A binder at this site had to meet exposed hydrocarbon and charge side by side. Leucines and isoleucines on the target's helices lay among glutamates, a loop arginine and accessible backbone groups, and covering a greasy surface can be costly if its polar neighbours lose their water without gaining a partner.

The target was a sequence from Rhizoctonia solani annotated as proto-oncogene tyrosine-protein kinase ROS, possibly a single domain of that protein: MDQSIRWAAPELLEGREAPTDKGDIYSLGMTILEVLTGSQPYAGIDALTALENIISGKLPERPEKYLPSGSKPADLLWSLLNDCWAYDPQQRPAAAKVQDKLGSLVAKFTQEFSAGV

The starting binder was a nanobody (VHH) of 125 residues: EVQLVESGGGLVQPGGSLRLSCAASGFTVSGSNIAWFRQAPGKEREGVSGIYVRVGITYYADSVKGRFTISSDNAKNTVYLQMNSLRPEDTAVYYCARARRGKGSPFNLEAMEYWGKGTLVTVSS

Computed backbone of the complex, before any changes:
Amino acid sequence: MDQSIRWAAPELLEGREAPTDKGDIYSLGMTILEVLTGSQPYAGIDALTALENIISGKLPERPEKYLPSGSKPADLLWSLLNDCWAYDPQQRPAAAKVQDKLGSLVAKFTQEFSAGV
Amino acid sequence: EVQLVESGGGLVQPGGSLRLSCAASGFTVSGSNIAWFRQAPGKEREGVSGIYVRVGITYYADSVKGRFTISSDNAKNTVYLQMNSLRPEDTAVYYCARARRGKGSPFNLEAMEYWGKGTLVTVSS
Repeated sequence: MDQSIRWAAPELLEGREAPTDKGDIYSLGMTILEVLTGSQPYAGIDALTALENIISGKLPERPEKYLPSGSKPADLLWSLLNDCWAYDPQQRPAAAKVQDKLGSLVAKFTQEFSAGV
Repeated sequence: EVQLVESGGGLVQPGGSLRLSCAASGFTVSGSNIAWFRQAPGKEREGVSGIYVRVGITYYADSVKGRFTISSDNAKNTVYLQMNSLRPEDTAVYYCARARRGKGSPFNLEAMEYWGKGTLVTVSS
């Protein structure tokens, strides 16, 4: 198993439940956060504290520099990330729903870039 | 029935070593957060060391860092505390405990749901 605990779902880190594809959705959310910020999840926090945050359900802070509150695309993406991080694995979205929402957001950013030329 | 049984306590001279064992039954240590606490006469119970067994992350009170080492043997369903360079102030009853699921705060007594009966360690000339 990869020892990158900052991307792993709480049920996987405790080892009390078998892994499922819902753990992968949680990890996908953390990977998206890493891509957006250029930093690992819980940047500036030591490994033990990061582990404890994950196990207790304390989520990463919203990176306002990259996802400013009040921006509709940023709010939608942040909402999607929080859905991926639902503590109960059964409340996390299916991969197809995440892909669809992500694709819609990417198209929106692409249109913005084109309009700016 | 969840049980934790400590063993390995005893009388040792300053500078000596002991290894404590915490044998678990009714659950597997591989899926658990296990911690050692100690209580000296007339003092409050305090955290010593702990381990998140699944991920292998360990932590220590400042007073024991570099002298104590926590480990697990999943095949024996047991957690160990190797205590080296013992000092008279290490004299205490040592308890192992299992944290509640989702309560991973280190050394928080209120986060612990199961306790062993303890094993006495006496460090004296």

Residues are numbered sequentially along each chain, not by an antibody scheme. All structures and binding effects here, however believable, were computed rather than measured.

At the start, the nanobody's CDR2 loop placed Tyr52, Val55, Ile57 and Tyr59 over a patch formed by target Ile5, Leu13, Leu48, Leu51 and Ile55, with binder Arg54 against target Leu13 and Gly15. In CDR3, Arg101, Gly102 and Pro106 met target Arg16, Glu14 and Glu52, respectively. Each trial made one or more replacements in the best design so far, called the reference.

## Trial 1: S30D

The S30D variant was predicted to engage the target more strongly than the starting design did. Neither serine nor aspartate at this CDR1 position kept a steady contact with the target, so the contacts did not explain the gain. An added negative charge can act at a distance or influence a loop's shape, but either explanation would be conjecture. Asp30 was carried forward.

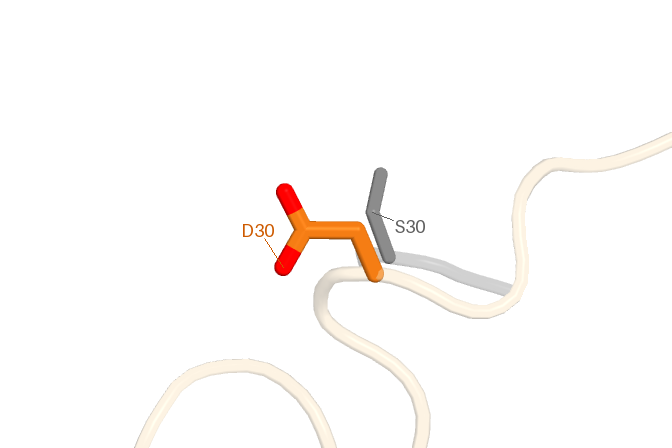
S30D, with no target residue near enough to draw; close-ups show the old side chain in gray, the new one in orange and any target residues in blue. Throughout, dashed lines are the polar contacts of just the one model drawn; the discussion ignores those that don't recur across predictions.

## Trial 2: P106R

P106R was tried in CDR3, and modelled binding rose. Proline had simply rested against target Glu52. Arginine formed a salt bridge and a backbone hydrogen bond with that glutamate, hydrogen-bonded to target Thr49 and lay against Leu48. The replacement supplied both a positive side chain and a backbone NH, which proline lacks, and this trial alone could not separate their effects. Arg106 joined the reference.

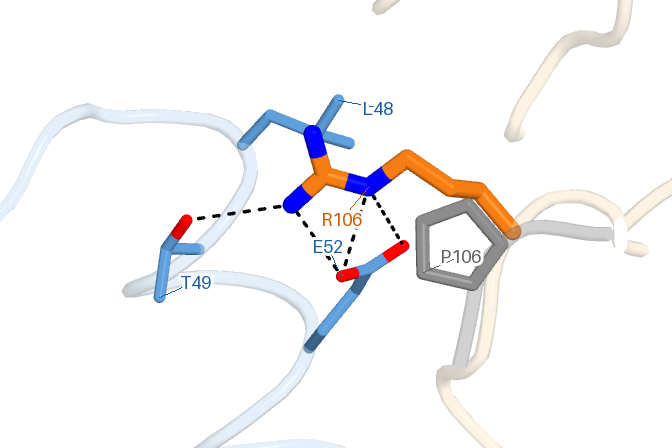
P106R beside target Leu48, Thr49 and Glu52.

## Trial 3: R106S

Once R106S was made, the predicted interaction stayed about as it was in the reference. Serine gave up the salt bridge and the contacts with target Leu48 and Thr49, but hydrogen-bonded to Glu52 through both backbone and side chain. Elsewhere, binder Arg54 traded a hydrogen bond to the target's Leu12 backbone for contact with Gly15. The salt bridge thus appeared dispensable, although without an improvement Arg106 stayed.

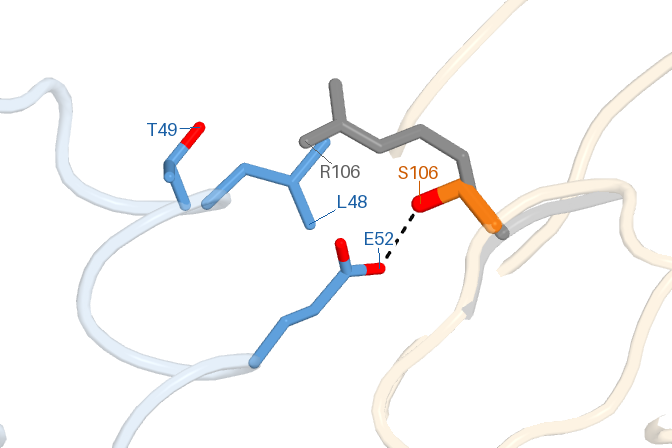
R106S with target Leu48, Thr49 and Glu52.

## Trial 4: Y59V

With the reference as the baseline, Y59V sharply lowered predicted affinity. Both tyrosine and valine at this CDR2 position touched target Leu48, so no lost partner accounted for the drop. A short, branched valine plausibly covered the leucine less well than a broad aromatic ring. Tyr59 was retained.

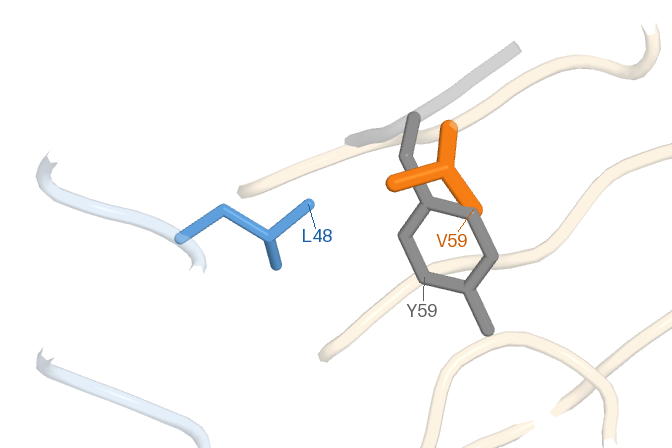
Y59V next to target Leu48.

## Trial 5: Y59M

Y59M, compared with the reference, was predicted to reduce affinity. Methionine also kept the contact with target Leu48, and the penalty was smaller than with valine. Its longer chain may have replaced more of the ring's surface while still lacking its flatness and rigidity. The replacement was dropped.

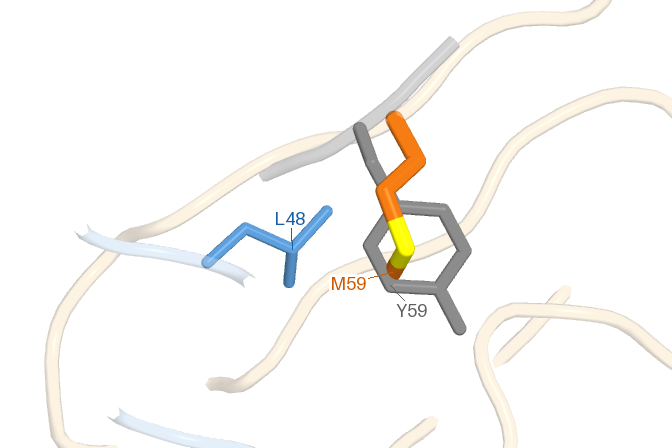
Y59M next to target Leu48.

## Trial 6: R106G

The R106G variant engaged the target about as strongly as the reference in the model. Of arginine's contacts with target Leu48, Thr49 and Glu52, glycine kept only the backbone hydrogen bond to Glu52. Arginine, serine and glycine all shared this bond, which suggested that the earlier gain over proline came mainly from the backbone. The reference kept Arg106.

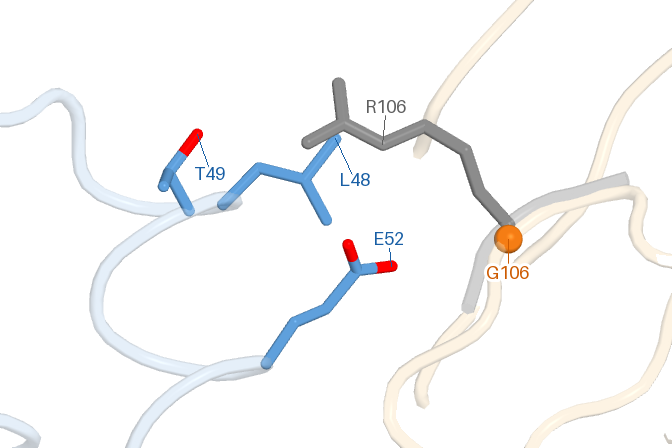
R106G with target Leu48, Thr49 and Glu52.

## Trial 7: I57Y and Y59I

I57Y and Y59I were tried together, and computed binding fell steeply. Binder Ile57 had lain against target Ile5, Leu48 and Leu51. Tyrosine there lost Ile5, added Met1 and Ala47, and hydrogen-bonded to the Leu48 backbone. Binder Ile59 still touched target Leu48, and binder Asn33 gained a hydrogen bond to target Glu14.

New contacts evidently did not guarantee a better design. Losing the Tyr59 ring could have been enough to cause the fall, given the valine result, but neither replacement was tested alone. Neither was kept.

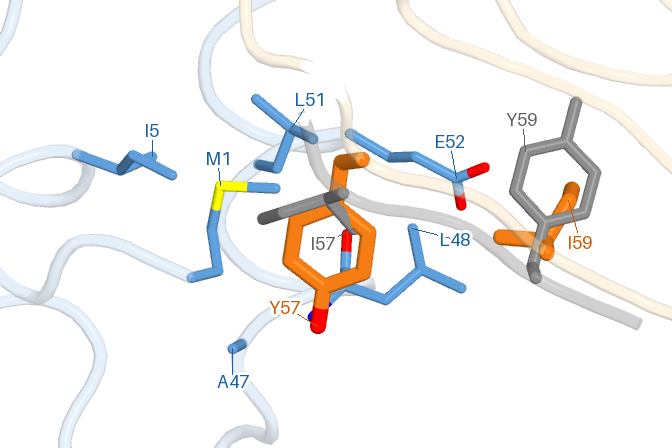
I57Y and Y59I among target Met1, Ile5, Ala47, Leu48, Leu51 and Glu52.

## Trial 8: R101H

With R101H in place, the modelled interaction was essentially preserved. In the reference, this CDR3 arginine hydrogen-bonded to the backbone of target Glu14 and leaned on target Arg16. Histidine lost the bond but packed against both residues. Removing a positive charge near Arg16 may have offset the loss, or the bond may have contributed little. The reference was unchanged.

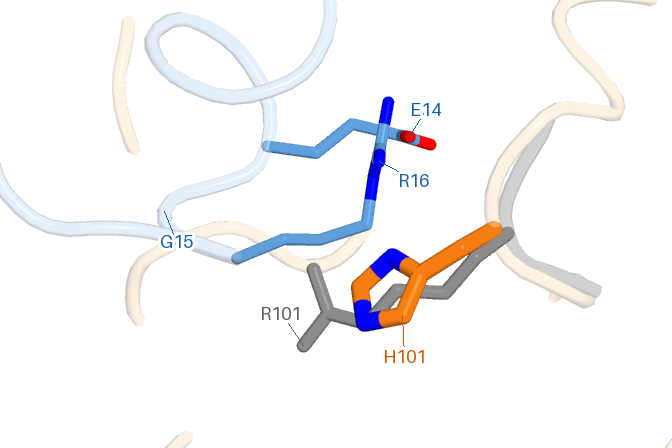
R101H beside target Glu14, Gly15 and Arg16.

## Trial 9: G31F

Relative to the reference, G31F lowered the expected affinity. This CDR1 glycine had only grazed target Leu13, Glu14 and Gly15. Phenylalanine settled against Glu14 and Gly15, but binder Arg54 lost both its hydrogen bond to the target's Leu12 backbone and its packing against Leu13. The bulky ring seemed to have made its contacts at a neighbour's expense, and Gly31 stayed.

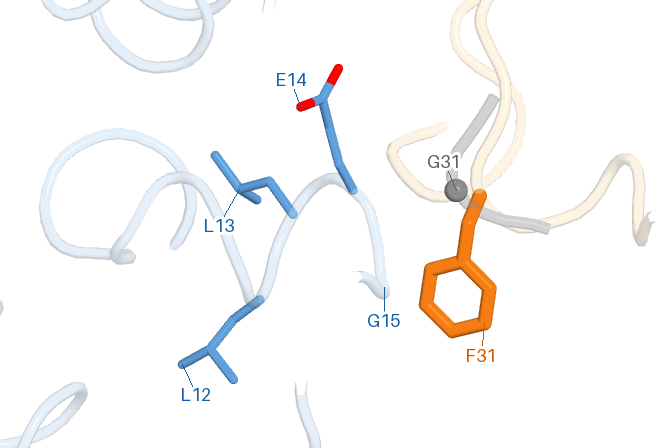
G31F with target Leu12, Leu13, Glu14 and Gly15.

## Trial 10: Y52F

Y52F was predicted to leave affinity close to that of the reference. Removing the hydroxyl from this CDR2 tyrosine ended its hydrogen bond and packing with target Glu52, while the ring remained against Leu48, Leu51 and Ile55. The ring therefore appeared to do most of the work. A hydrogen bond often yields little net benefit when both partners could bond to water instead. Tyr52 remained in the reference.

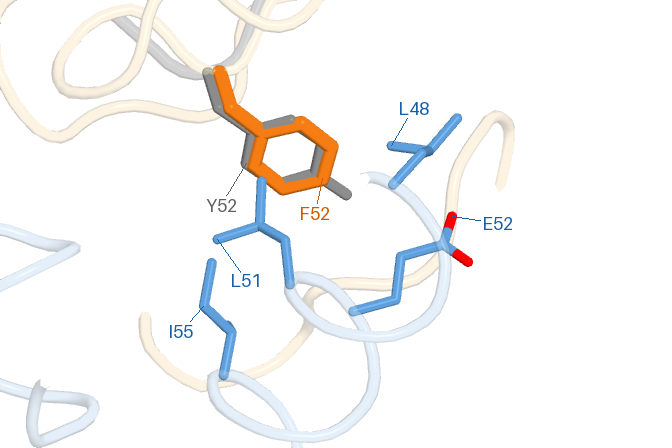
Y52F among target Leu48, Leu51, Glu52 and Ile55.

## Trial 11: Y52R

The Y52R variant was predicted to engage the target far less strongly than the reference did. Arginine still reached target Leu51 and Ile55, but lost tyrosine's contacts with Leu48 and Glu52, forming no salt bridge with that glutamate. The likely cost was placing a charge among hydrocarbon side chains where a ring had fitted. It was not carried forward.

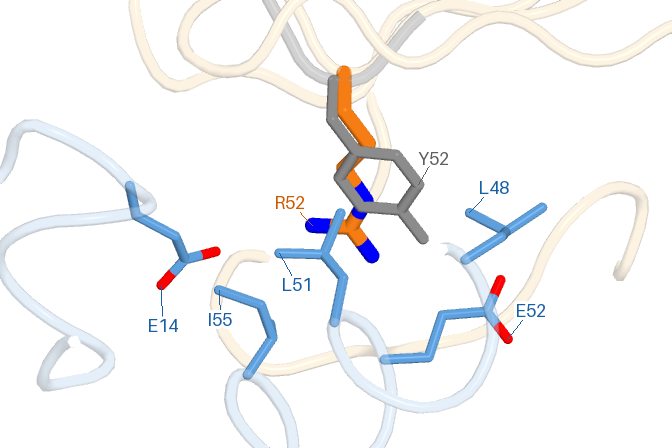
Y52R with target Glu14, Leu48, Leu51, Glu52 and Ile55.

## Trial 12: G31H

G31H was tried, and binding dropped according to the model. Where glycine had only brushed the target, histidine packed against Gly15 and hydrogen-bonded to its backbone. Binder Arg54 lost no contacts this time, so disturbing it could not explain both results at position 31. A shared reason might have been limited room, or a loop shape that glycine adopts more easily. Gly31 was kept.

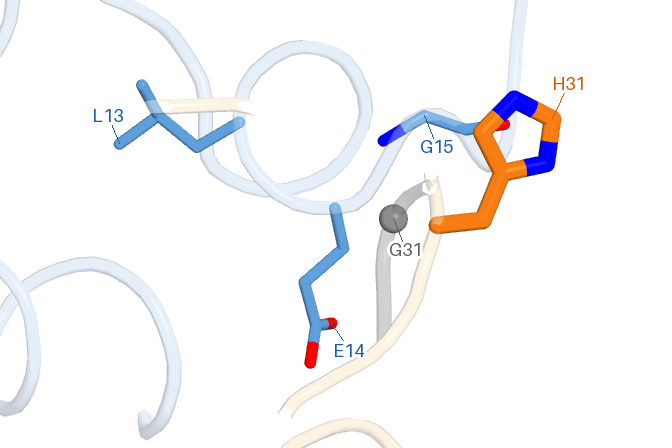
G31H beside target Leu13, Glu14 and Gly15.

## Trial 13: R54N

Once R54N was made in CDR2, the predicted interaction was weakened. Asparagine retained arginine's hydrogen bond to the target's Leu12 backbone and its packing against Leu13, and added a bond to the Leu13 backbone. Those local contacts did not explain the loss. Binder Arg101, however, now sat close to target Arg16, and repulsion between them may have contributed. Arg54 stayed.

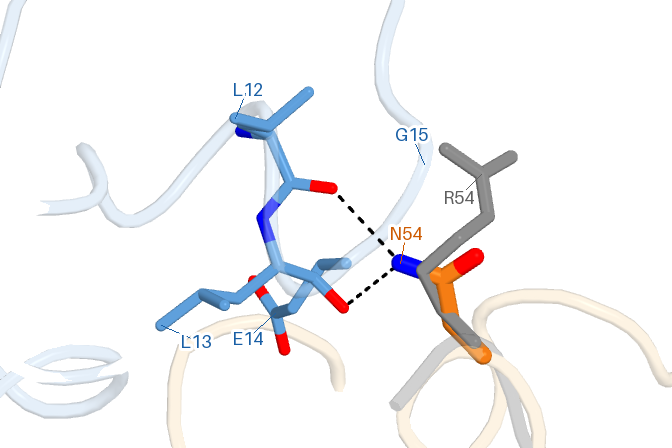
R54N with target Leu12, Leu13, Glu14 and Gly15.

## Trial 14: Y59N

Taking the reference as the baseline, Y59N greatly lowered computed affinity. Asparagine still touched target Leu48, as tyrosine had. A small polar amide offers little hydrophobic surface and is costly to remove from water, which probably made it a poor partner for leucine. The replacement was discarded.

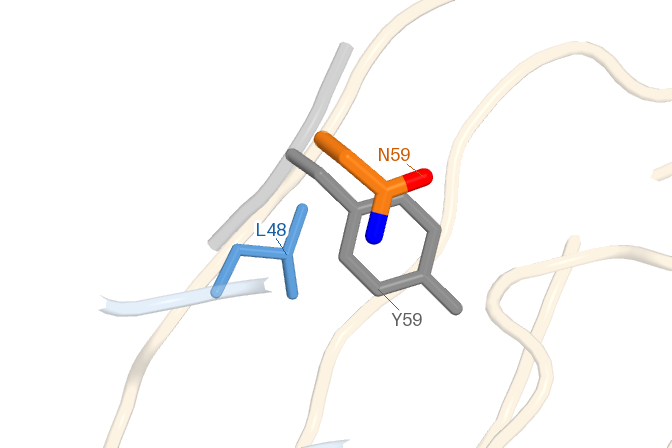
Y59N next to target Leu48.

## Trial 15: Y59G

Y59G, set against the reference, was predicted to reduce affinity severely. Without a side chain, position 59 lost target Leu48 and held no other steady contact. This fitted the inference from valine, methionine and asparagine that the position needed broad coverage of the leucine. Tyr59 again stayed.

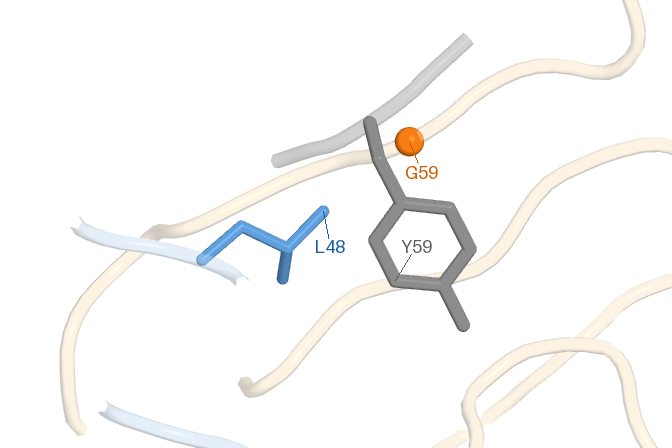
Y59G with target Leu48.

## Trial 16: R101M and K103Y

The variant carrying R101M and K103Y engaged the target more strongly than the reference in the model. Methionine gave up arginine's hydrogen bond to the target's Glu14 backbone and packed against Glu14 and Arg16. Binder Lys103 had only skimmed target Ile55, and tyrosine made similarly light contact with Glu14, Ile55 and Ser56. Next to it, the backbone of binder Gly104 gained a hydrogen bond to target Ser56.

Less positive charge near target Arg16 or a better-seated CDR3 could have helped. Histidine at position 101 had made similar contacts without a gain, however, and neither new replacement was tested alone. Both entered the reference.

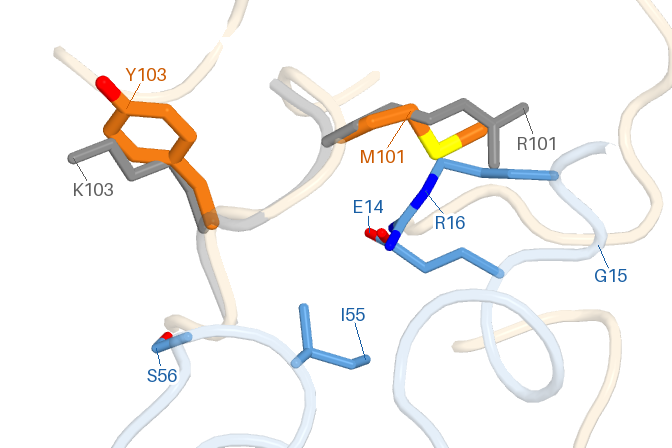
R101M and K103Y with target Glu14, Gly15, Arg16, Ile55 and Ser56.

## Trial 17: Y52R and V55Y

Y52R and V55Y were tried together, and predicted binding dropped far below that of the reference. Before the change, binder Tyr52 had contacted target Leu48, Leu51, Glu52 and Ile55, and binder Val55 had rested against Ile5 and Leu51. The variant could not be placed reliably on the target, so its contacts were unknown. Y52R had already been very damaging alone, and the part played by V55Y remained unresolved. Neither was adopted.

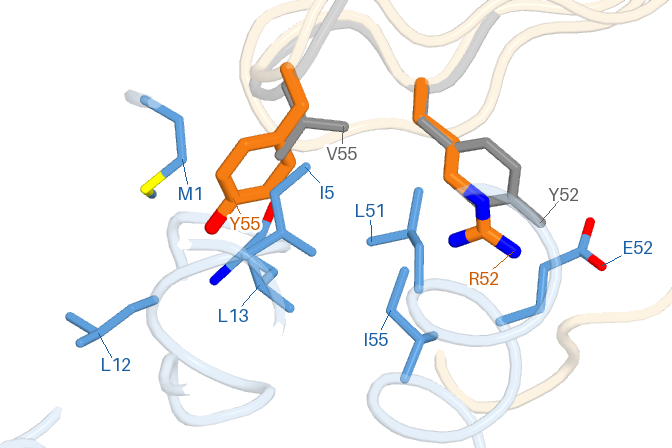
Y52R and V55Y, laid onto the earlier design's pose, with target Met1, Ile5, Leu12, Leu13, Leu51, Glu52 and Ile55.

## The resulting design and its lessons

The best design overall carried S30D, R101M, K103Y and P106R: EVQLVESGGGLVQPGGSLRLSCAASGFTVDGSNIAWFRQAPGKEREGVSGIYVRVGITYYADSVKGRFTISSDNAKNTVYLQMNSLRPEDTAVYYCARARMGYGSRFNLEAMEYWGKGTLVTVSS

It was predicted to bind far better than the starting nanobody, and its interface was modelled with confidence.

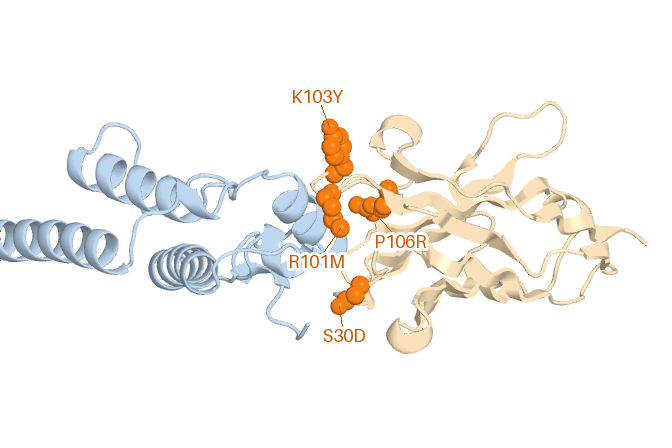
The whole final complex, with the target in pale blue, the binder in pale orange and side chains that differ from the start as orange spheres.

The predictions favored a hydrophobic CDR2 face over target Ile5, Leu48, Leu51 and Ile55. On the binder, that meant an aromatic ring at position 52, either tyrosine or phenylalanine, and tyrosine at 59, which outperformed every alternative tried. Val55 and Ile57 completed this face, though neither was varied alone. Beside it, arginine was preferred to asparagine at 54, and glycine to bulky rings at 31.

In CDR3, the predictions favored a loop whose backbone could hydrogen-bond to the target's polar residues: Gly102 to Glu14, Gly104 to Ser56 and, in the trials at that position, residue 106 to Glu52. Arginine, serine and glycine served about equally at 106. The uncharged pair Met101 and Tyr103 was favored jointly, and Asp30 helped without a steady contact. The choices to avoid were proline at 106, arginine at 52, added bulk at 31 and a smaller, non-aromatic side chain at 59.